# Nanobody variants against an Rv0428c-like SH3 domain protein

The target is the histone acetyltransferase Rv0428c-like SH3 domain-containing protein from Microbacteriaceae.

Target sequence, possibly one domain of the protein: MSSAAAAAARFVTEAAIGTRVVVRRTIEGGVTDAVGYLRACGPVDCVVETKRGLVTIVLAEIVAAKEVPPPPAPRAPRHPFAD

Starting nanobody, numbered sequentially rather than by an antibody scheme: EVQLLESGGGEVQPGGSLRLSCAASGFTFSSYAMSWYRQAPGKQREWVSTIFRSGVTLYAESVKGRFTISRDNAKNTLYLQMSSLRAEDTAVYYCAKAKDKHYVDLRNSGSFYWGQGTLVTVKP

Here is the predicted structure of the unmutated complex.
Amino acid sequence: MSSAAAAAARFVTEAAIGTRVVVRRTIEGGVTDAVGYLRACGPVDCVVETKRGLVTIVLAEIVAAKEVPPPPAPRAPRHPFAD
Amino acid sequence: EVQLLESGGGEVQPGGSLRLSCAASGFTFSSYAMSWYRQAPGKQREWVSTIFRSGVTLYAESVKGRFTISRDNAKNTLYLQMSSLRAEDTAVYYCAKAKDKHYVDLRNSGSFYWGQGTLVTVKP
């Protein structure tokens, strides 16, 4: 495990539940990202709630991770002077 | 074909305990997340708990600390240990198998296979 991958796994295990994250992990043939809200973290894996549903990510397979800002709010009727 | 058969429901006093079981067949049990849902009379079905194939668990806030989900992959059985039961826990409890191995969409009932349910009644 590289030091960058170890730091990413540590970020995930130390982040507060509900933090919005992107977690990049190895898969057969490359890497993939999961974007969503951290819902649980066990000793060897975590659960991220994505728009497709909850996904389990093995900590040892993480190569990068960080907190991300919340998604843009769904558009309500626009108000030109709004807040 | 996927089959899910719940059992263990019954009447119980407030503060009491019950253990629900769900016997599963027709799929590789250990490969899928399993969930419990419940439906009180006149209410929509609500999520209770999920256990993922890794053993990580999630609970609805209303049951956290009182209910424990577990699985026995050797017996193809899902469990829900319920304690400190309250009147508001009265419902039909359903075993649910996620259709997708990787994603569990708790908001979409079409993403699950469902059992027929077992009734839990907490006497007032």

All structures and binding effects here are model predictions, so experiments might show something different.

Step 1. Leu106Lys, in the binder's CDR3 loop, comes out far behind the starting design in the prediction. Leu106 rests against target Leu54, and with lysine in its place the model cannot position the binder reliably. A likely reason is that a charged side chain is costly to remove from water and makes a poor partner for a nonpolar leucine. The starting design remains the incumbent, the best design so far.

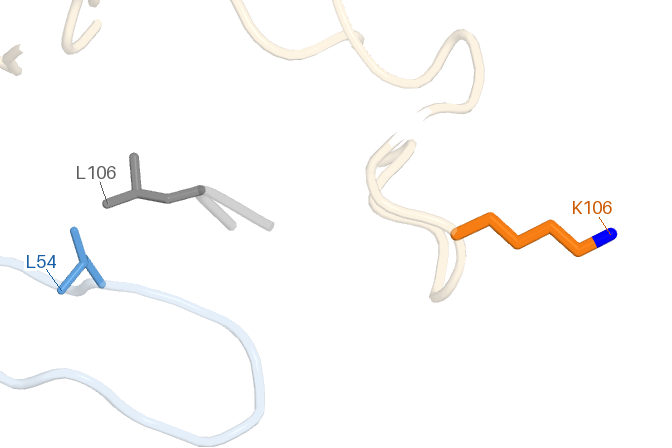
Leu106Lys is laid onto the earlier design's pose beside target Leu54, with the old side chain in gray, the new one in orange and the target residue in blue. These views use one predicted model apiece and draw its polar contacts as dashes; the text counts only contacts that most of the models share.

Step 2. Val56Ser + Leu106Ile is predicted to diminish binding. In the incumbent, CDR2 residue Val56 grazes target Ala40, Asp45 and Val47, while Leu106 meets target Leu54. The variant has no dependable placement. Serine puts a small polar group beside a partly nonpolar surface, and isoleucine moves the side-chain branch closer to the backbone. Either could be responsible, and neither edit is kept.

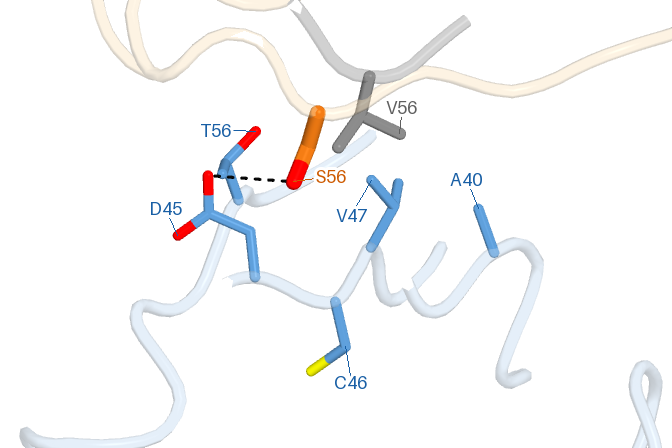
Val56Ser is shown with target Ala40, Asp45, Cys46, Val47 and Thr56.

Step 3. His102Thr, in CDR3, is predicted to destabilize the complex greatly. His102 only brushes target Leu54, Val55 and Thr56, yet the smaller threonine leaves the binding arrangement uncertain. Such light contacts do not explain so large a loss. The incumbent is unchanged.

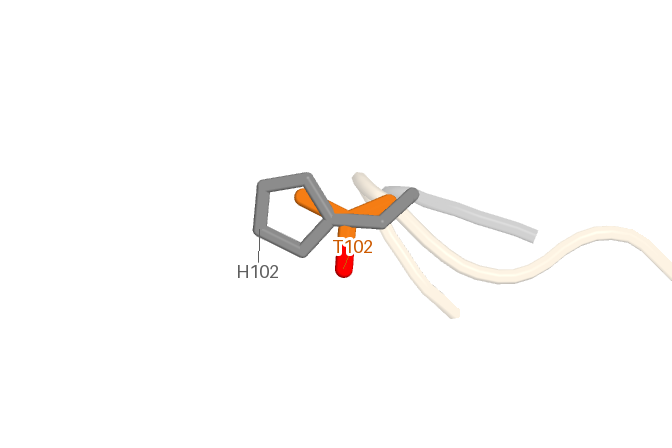
His102Thr is laid onto the earlier design's pose, with no target residue near enough to be drawn.

Step 4. With Arg107Lys, the design comes out behind in the prediction. Arg107, in CDR3, has no persistent contact with the target, and the lysine variant cannot be placed with confidence. The edit preserves the positive charge while replacing a flat guanidinium group with an amine. The contacts offer no reason for the decline, and Arg107 stays.

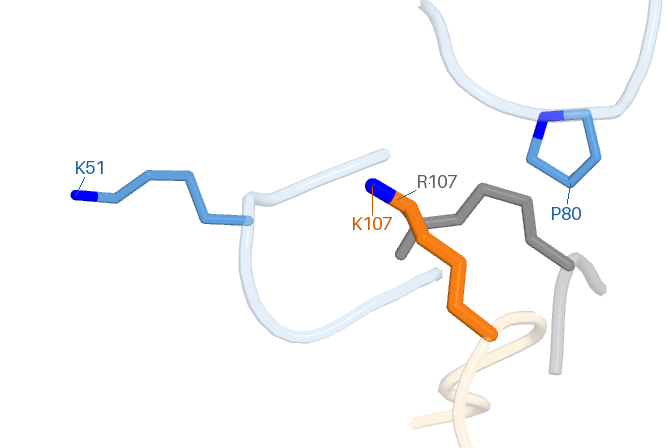
Arg107Lys is shown with target Lys51 and Pro80.

Step 5. Phe52His + Leu58Ile, both in CDR2, is predicted to destabilize the complex. Binder Phe52 lies against target Val47 and Leu54, and binder Leu58 against target Arg39 and Leu54. After the edits, no reliable binding geometry emerges. Histidine is smaller and more polar than phenylalanine, which may suit the two aliphatic target residues less well, although the altered branching at binder position 58 could also contribute. Both edits are dropped.

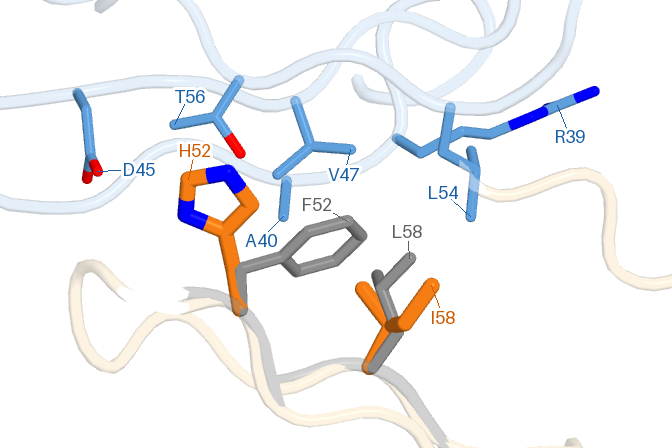
Phe52His + Leu58Ile is laid onto the earlier design's pose among target Arg39, Ala40, Asp45, Val47, Leu54 and Thr56.

Step 6. Tyr103Ile comes out about level with the incumbent in the prediction. In CDR3, Tyr103 sits against target Arg52 and Val55. Isoleucine retains the contact with target Arg52 and trades Val55 for Gly53. This suggests that neither the aromatic ring nor its hydroxyl is essential if another side chain can fit against this target loop. With no gain, the incumbent keeps tyrosine.

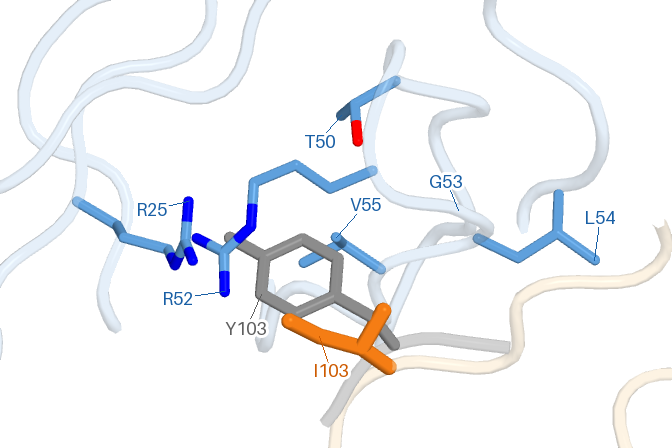
Tyr103Ile is shown with target Arg25, Thr50, Arg52, Gly53, Leu54 and Val55.

Step 7. Tyr103Leu is predicted to diminish binding sharply. The tyrosine's contacts with target Arg52 and Val55 give way to a complex too uncertain to interpret. Leucine and isoleucine are alike in size and hydrophobicity, so the contrast with step 6 may reflect side-chain shape or its influence on the CDR3 backbone. The edit is set aside.

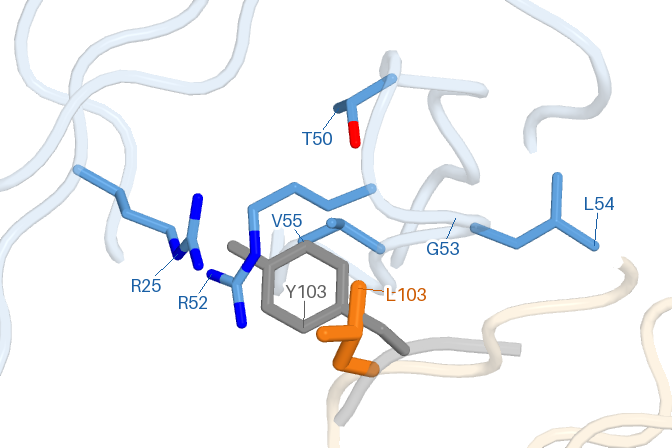
Tyr103Leu is shown with target Arg25, Thr50, Arg52, Gly53, Leu54 and Val55.

Step 8. The prediction puts Leu58Ala + Tyr103Val far behind the incumbent. Binder Leu58 reaches target Arg39 and Leu54, and Tyr103 reaches target Arg52 and Val55. With both shortened, the model finds no convincing orientation. Removing nonpolar surface from CDR2 and CDR3 together plausibly leaves too little to hold the binder in place, but the share of each edit is unknown. The starting design is still the incumbent.

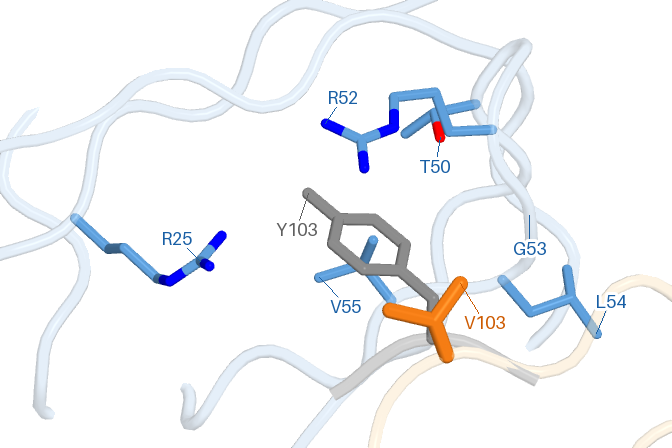
Tyr103Val is shown with target Arg25, Thr50, Arg52, Gly53, Leu54 and Val55.

Step 9. Ser54Tyr, in CDR2, is predicted to boost binding greatly. Binder Ser54 forms a hydrogen bond with target Asp45. Tyrosine instead packs against that aspartate and extends to target Val44 and Val58. The large ring probably covers nonpolar surface beyond the reach of serine, and this appears to be worth more than the original hydrogen bond. The variant becomes the incumbent, and Tyr54 is carried forward.

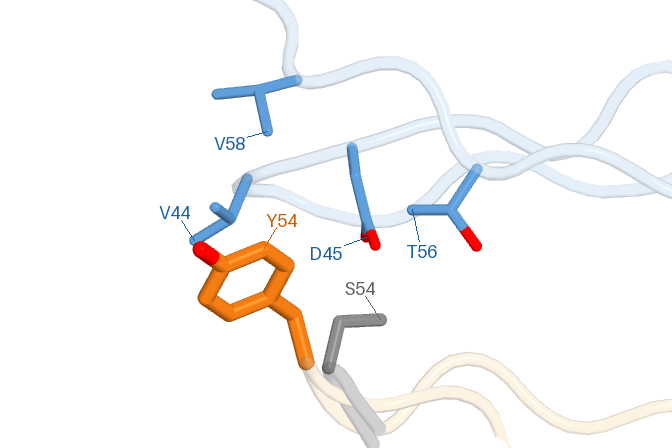
Ser54Tyr is shown with target Val44, Asp45, Thr56 and Val58.

Step 10. Val56Ile, also in CDR2, comes out ahead of the new incumbent in the prediction. With Tyr54 present, binder Val56 leans on target Val47. Isoleucine keeps that contact and adds target Ala40, Cys41, Gly42, Asp45 and Cys46, spanning two strands and the loop between them. It has the same branching near the backbone as valine with one more carbon, which seems to fill the available space more completely. The incumbent now carries Tyr54 and Ile56.

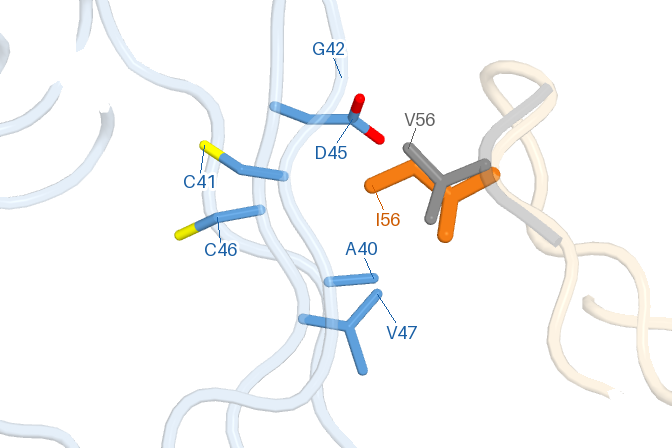
Val56Ile is shown with target Ala40, Cys41, Gly42, Asp45, Cys46 and Val47.

Step 11. His102Thr + Ser109Leu, both in CDR3, is predicted to stabilize the complex. His102 makes glancing contact with target Leu54, Val55 and Thr56, and Thr102 is just as lightly engaged with target Arg25, Leu54 and Val55. Neither serine nor leucine at binder position 109 touches the target consistently, so the contacts leave the gain unexplained. Since His102Thr alone falls far behind in step 3, its effect may depend on Leu109 or on the changed CDR2, or Leu109 may simply outweigh it. Both edits enter the incumbent, with neither credited separately.

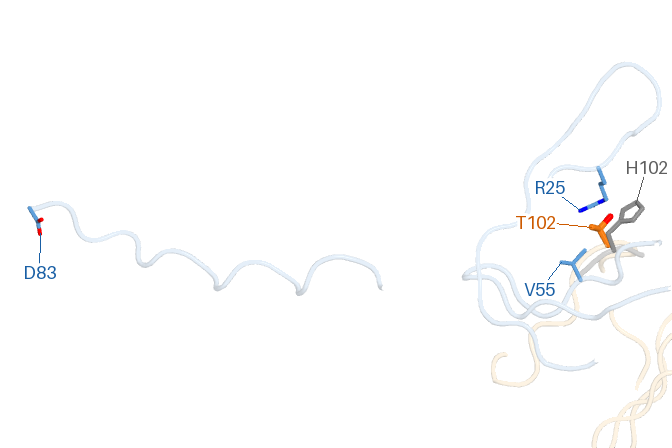
His102Thr is shown with target Arg25, Val55 and Asp83.

Step 12. Ile56Gly + Tyr103Phe is predicted to diminish binding by a wide margin. The broad contact of binder Ile56 shrinks to a faint touch on target Ala40, whereas Phe103 keeps target Arg52 and Val55 and adds Gly53. The binder also shifts: its Thr102 gains a backbone-to-backbone hydrogen bond with target Thr56, while its Tyr54 loses contact with that residue. Removal of the isoleucine side chain looks the likelier cause, though the paired edits cannot establish this. The incumbent stands.

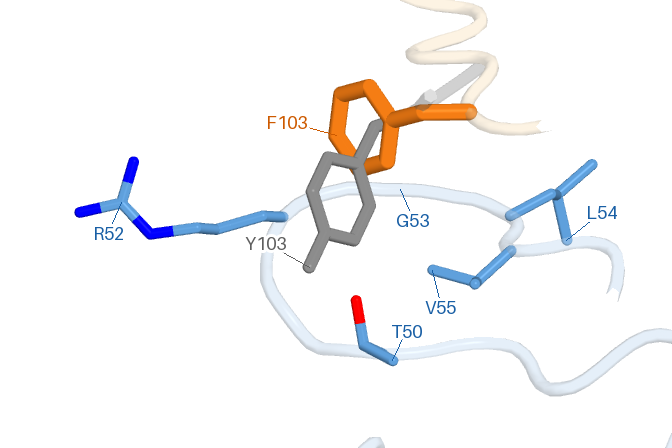
Tyr103Phe is shown with target Thr50, Arg52, Gly53, Leu54 and Val55.

Step 13. Phe52Tyr comes out far behind in the prediction. The binder's phenylalanine ring rests on target Val47 and Leu54, and adding a single hydroxyl leaves the model without a trustworthy placement. That hydroxyl may crowd the site or become buried without a hydrogen-bond partner. Either reading points to a close-fitting nonpolar environment, and Phe52 is retained.

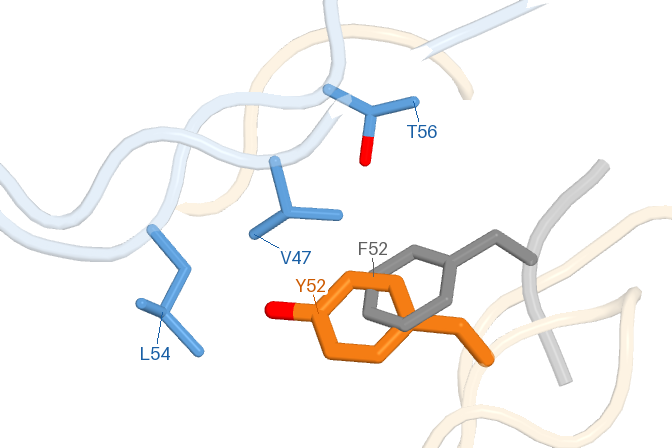
Phe52Tyr is shown with target Val47, Leu54 and Thr56.

Step 14. Val104Trp, in CDR3, is predicted to destabilize the complex severely. The backbone of Val104 hydrogen-bonds to the backbone of target Leu54. Tryptophan preserves this bond and adds packing against target Leu54, Val55 and Thr56, and binder Phe52 also gains target Thr56. However, binder Tyr54 loses target Thr56 and Val58, and binder Leu58 loses target Leu54. The bulky indole appears to make its new contacts at the expense of more valuable ones in CDR2. Val104 stays.

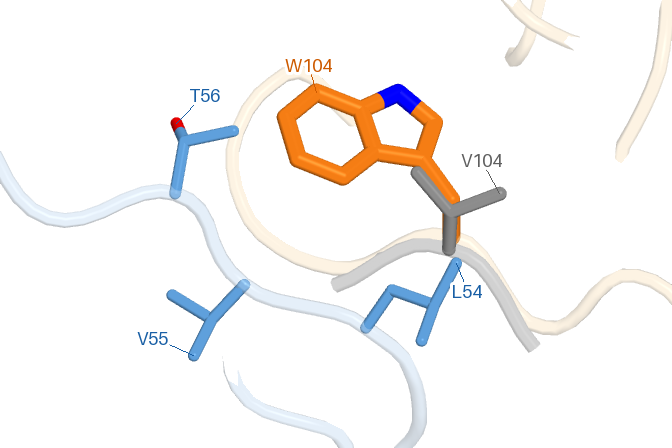
Val104Trp is shown with target Leu54, Val55 and Thr56.

Step 15. With Phe52Lys + Ile56Phe, the design falls far behind in the prediction. In the incumbent, both side chains meet target Val47, with Phe52 also reaching target Leu54 and Ile56 covering the turn around target Gly42. The variant settles into no clear arrangement. Lysine brings a charge to a nonpolar patch, and phenylalanine may be too bulky for the space that isoleucine occupies. Their effects cannot be separated, and neither is adopted.

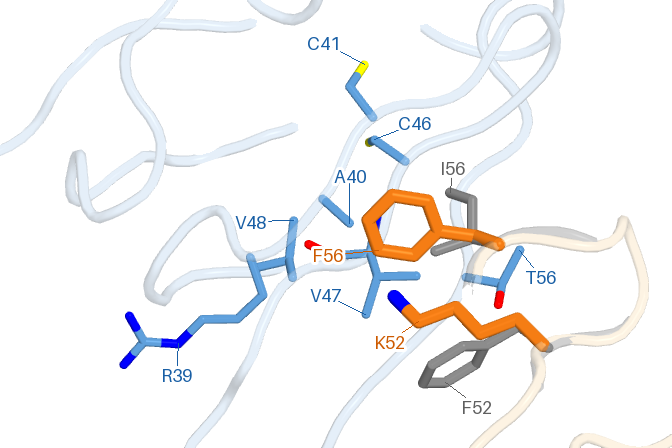
Phe52Lys + Ile56Phe is laid onto the earlier design's pose among target Arg39, Ala40, Cys41, Cys46, Val47, Val48 and Thr56.

Step 16. Phe52Pro + Arg107Ser is predicted to diminish binding greatly. Binder Phe52 covers target Val47 and Leu54, while Arg107 in this incumbent just skims target Glu49. The modelled variant is too uncertain for new contacts to be assigned. Proline removes the aromatic ring and restricts the CDR2 backbone, which could account for the loss, but step 4 suggests that replacing Arg107 can carry a cost of its own. The incumbent is unchanged.

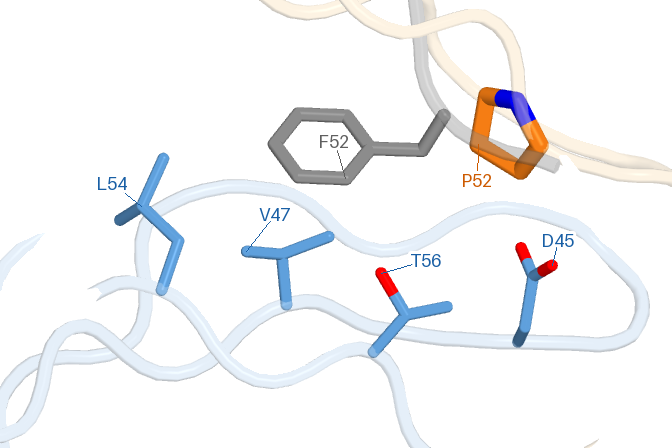
Phe52Pro is shown with target Asp45, Val47, Leu54 and Thr56.

Step 17. The prediction places Tyr54Gly + Tyr103Leu far behind the incumbent. Binder Tyr54 spreads over target Val44, Asp45, Thr56 and Val58, whereas glycine hardly reaches Asp45. Leu103 keeps target Arg52 and exchanges Val55 for Gly53. The lost packing at binder position 54 is a plausible cause, consistent with step 9, but Tyr103Leu is also strongly unfavorable by itself in step 7. Neither edit is carried forward.

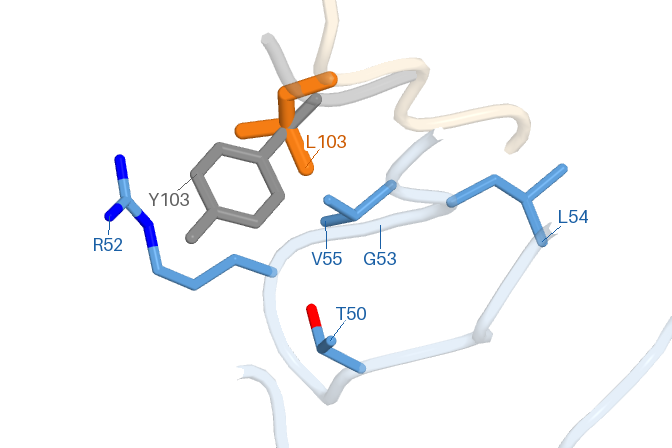
Tyr103Leu is shown with target Thr50, Arg52, Gly53, Leu54 and Val55.

The best design overall is the incumbent from step 11, which carries Ser54Tyr + Val56Ile + His102Thr + Ser109Leu. It comes out far ahead of the starting design in the prediction, and its interface is modelled with confidence.

Final sequence: EVQLLESGGGEVQPGGSLRLSCAASGFTFSSYAMSWYRQAPGKQREWVSTIFRYGITLYAESVKGRFTISRDNAKNTLYLQMSSLRAEDTAVYYCAKAKDKTYVDLRNLGSFYWGQGTLVTVKP

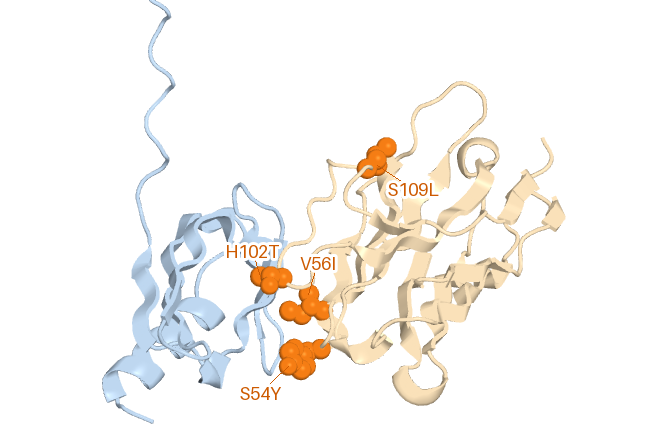
The whole final complex is shown with the target in pale blue, the binder in pale orange and the side chains that differ from the start as orange spheres.

Against this target, the predictions favor close, largely nonpolar packing on the strands around target Val47 and Leu54, much of it supplied by CDR2. Binder position 52 does best with phenylalanine, whose plain ring meets both residues. Position 54 favors a large aromatic side chain, with tyrosine reaching target Val44, Asp45, Thr56 and Val58. Position 56 favors isoleucine, a branched aliphatic residue long enough to extend from target Val47 to the turn around Gly42.

The favored design also keeps binder Leu58 and Leu106 against target Leu54, whose backbone pairs with that of the compact binder Val104. At binder position 103, tyrosine and isoleucine serve about equally beside target Arg52. Binder Thr102 and Leu109 are supported only as a pair alongside the improved CDR2, and Arg107 is best retained despite its scant contact.

The predictions argue against an added hydroxyl at binder position 52, leucine at 103, tryptophan at 104 and lysine at 106. Evidence from paired edits also discourages polar residues or proline at 52 and very small side chains at 54, 56 and 58. Chemically similar residues are not reliably interchangeable here, and added bulk is favored where it extends the CDR2 packing without displacing it.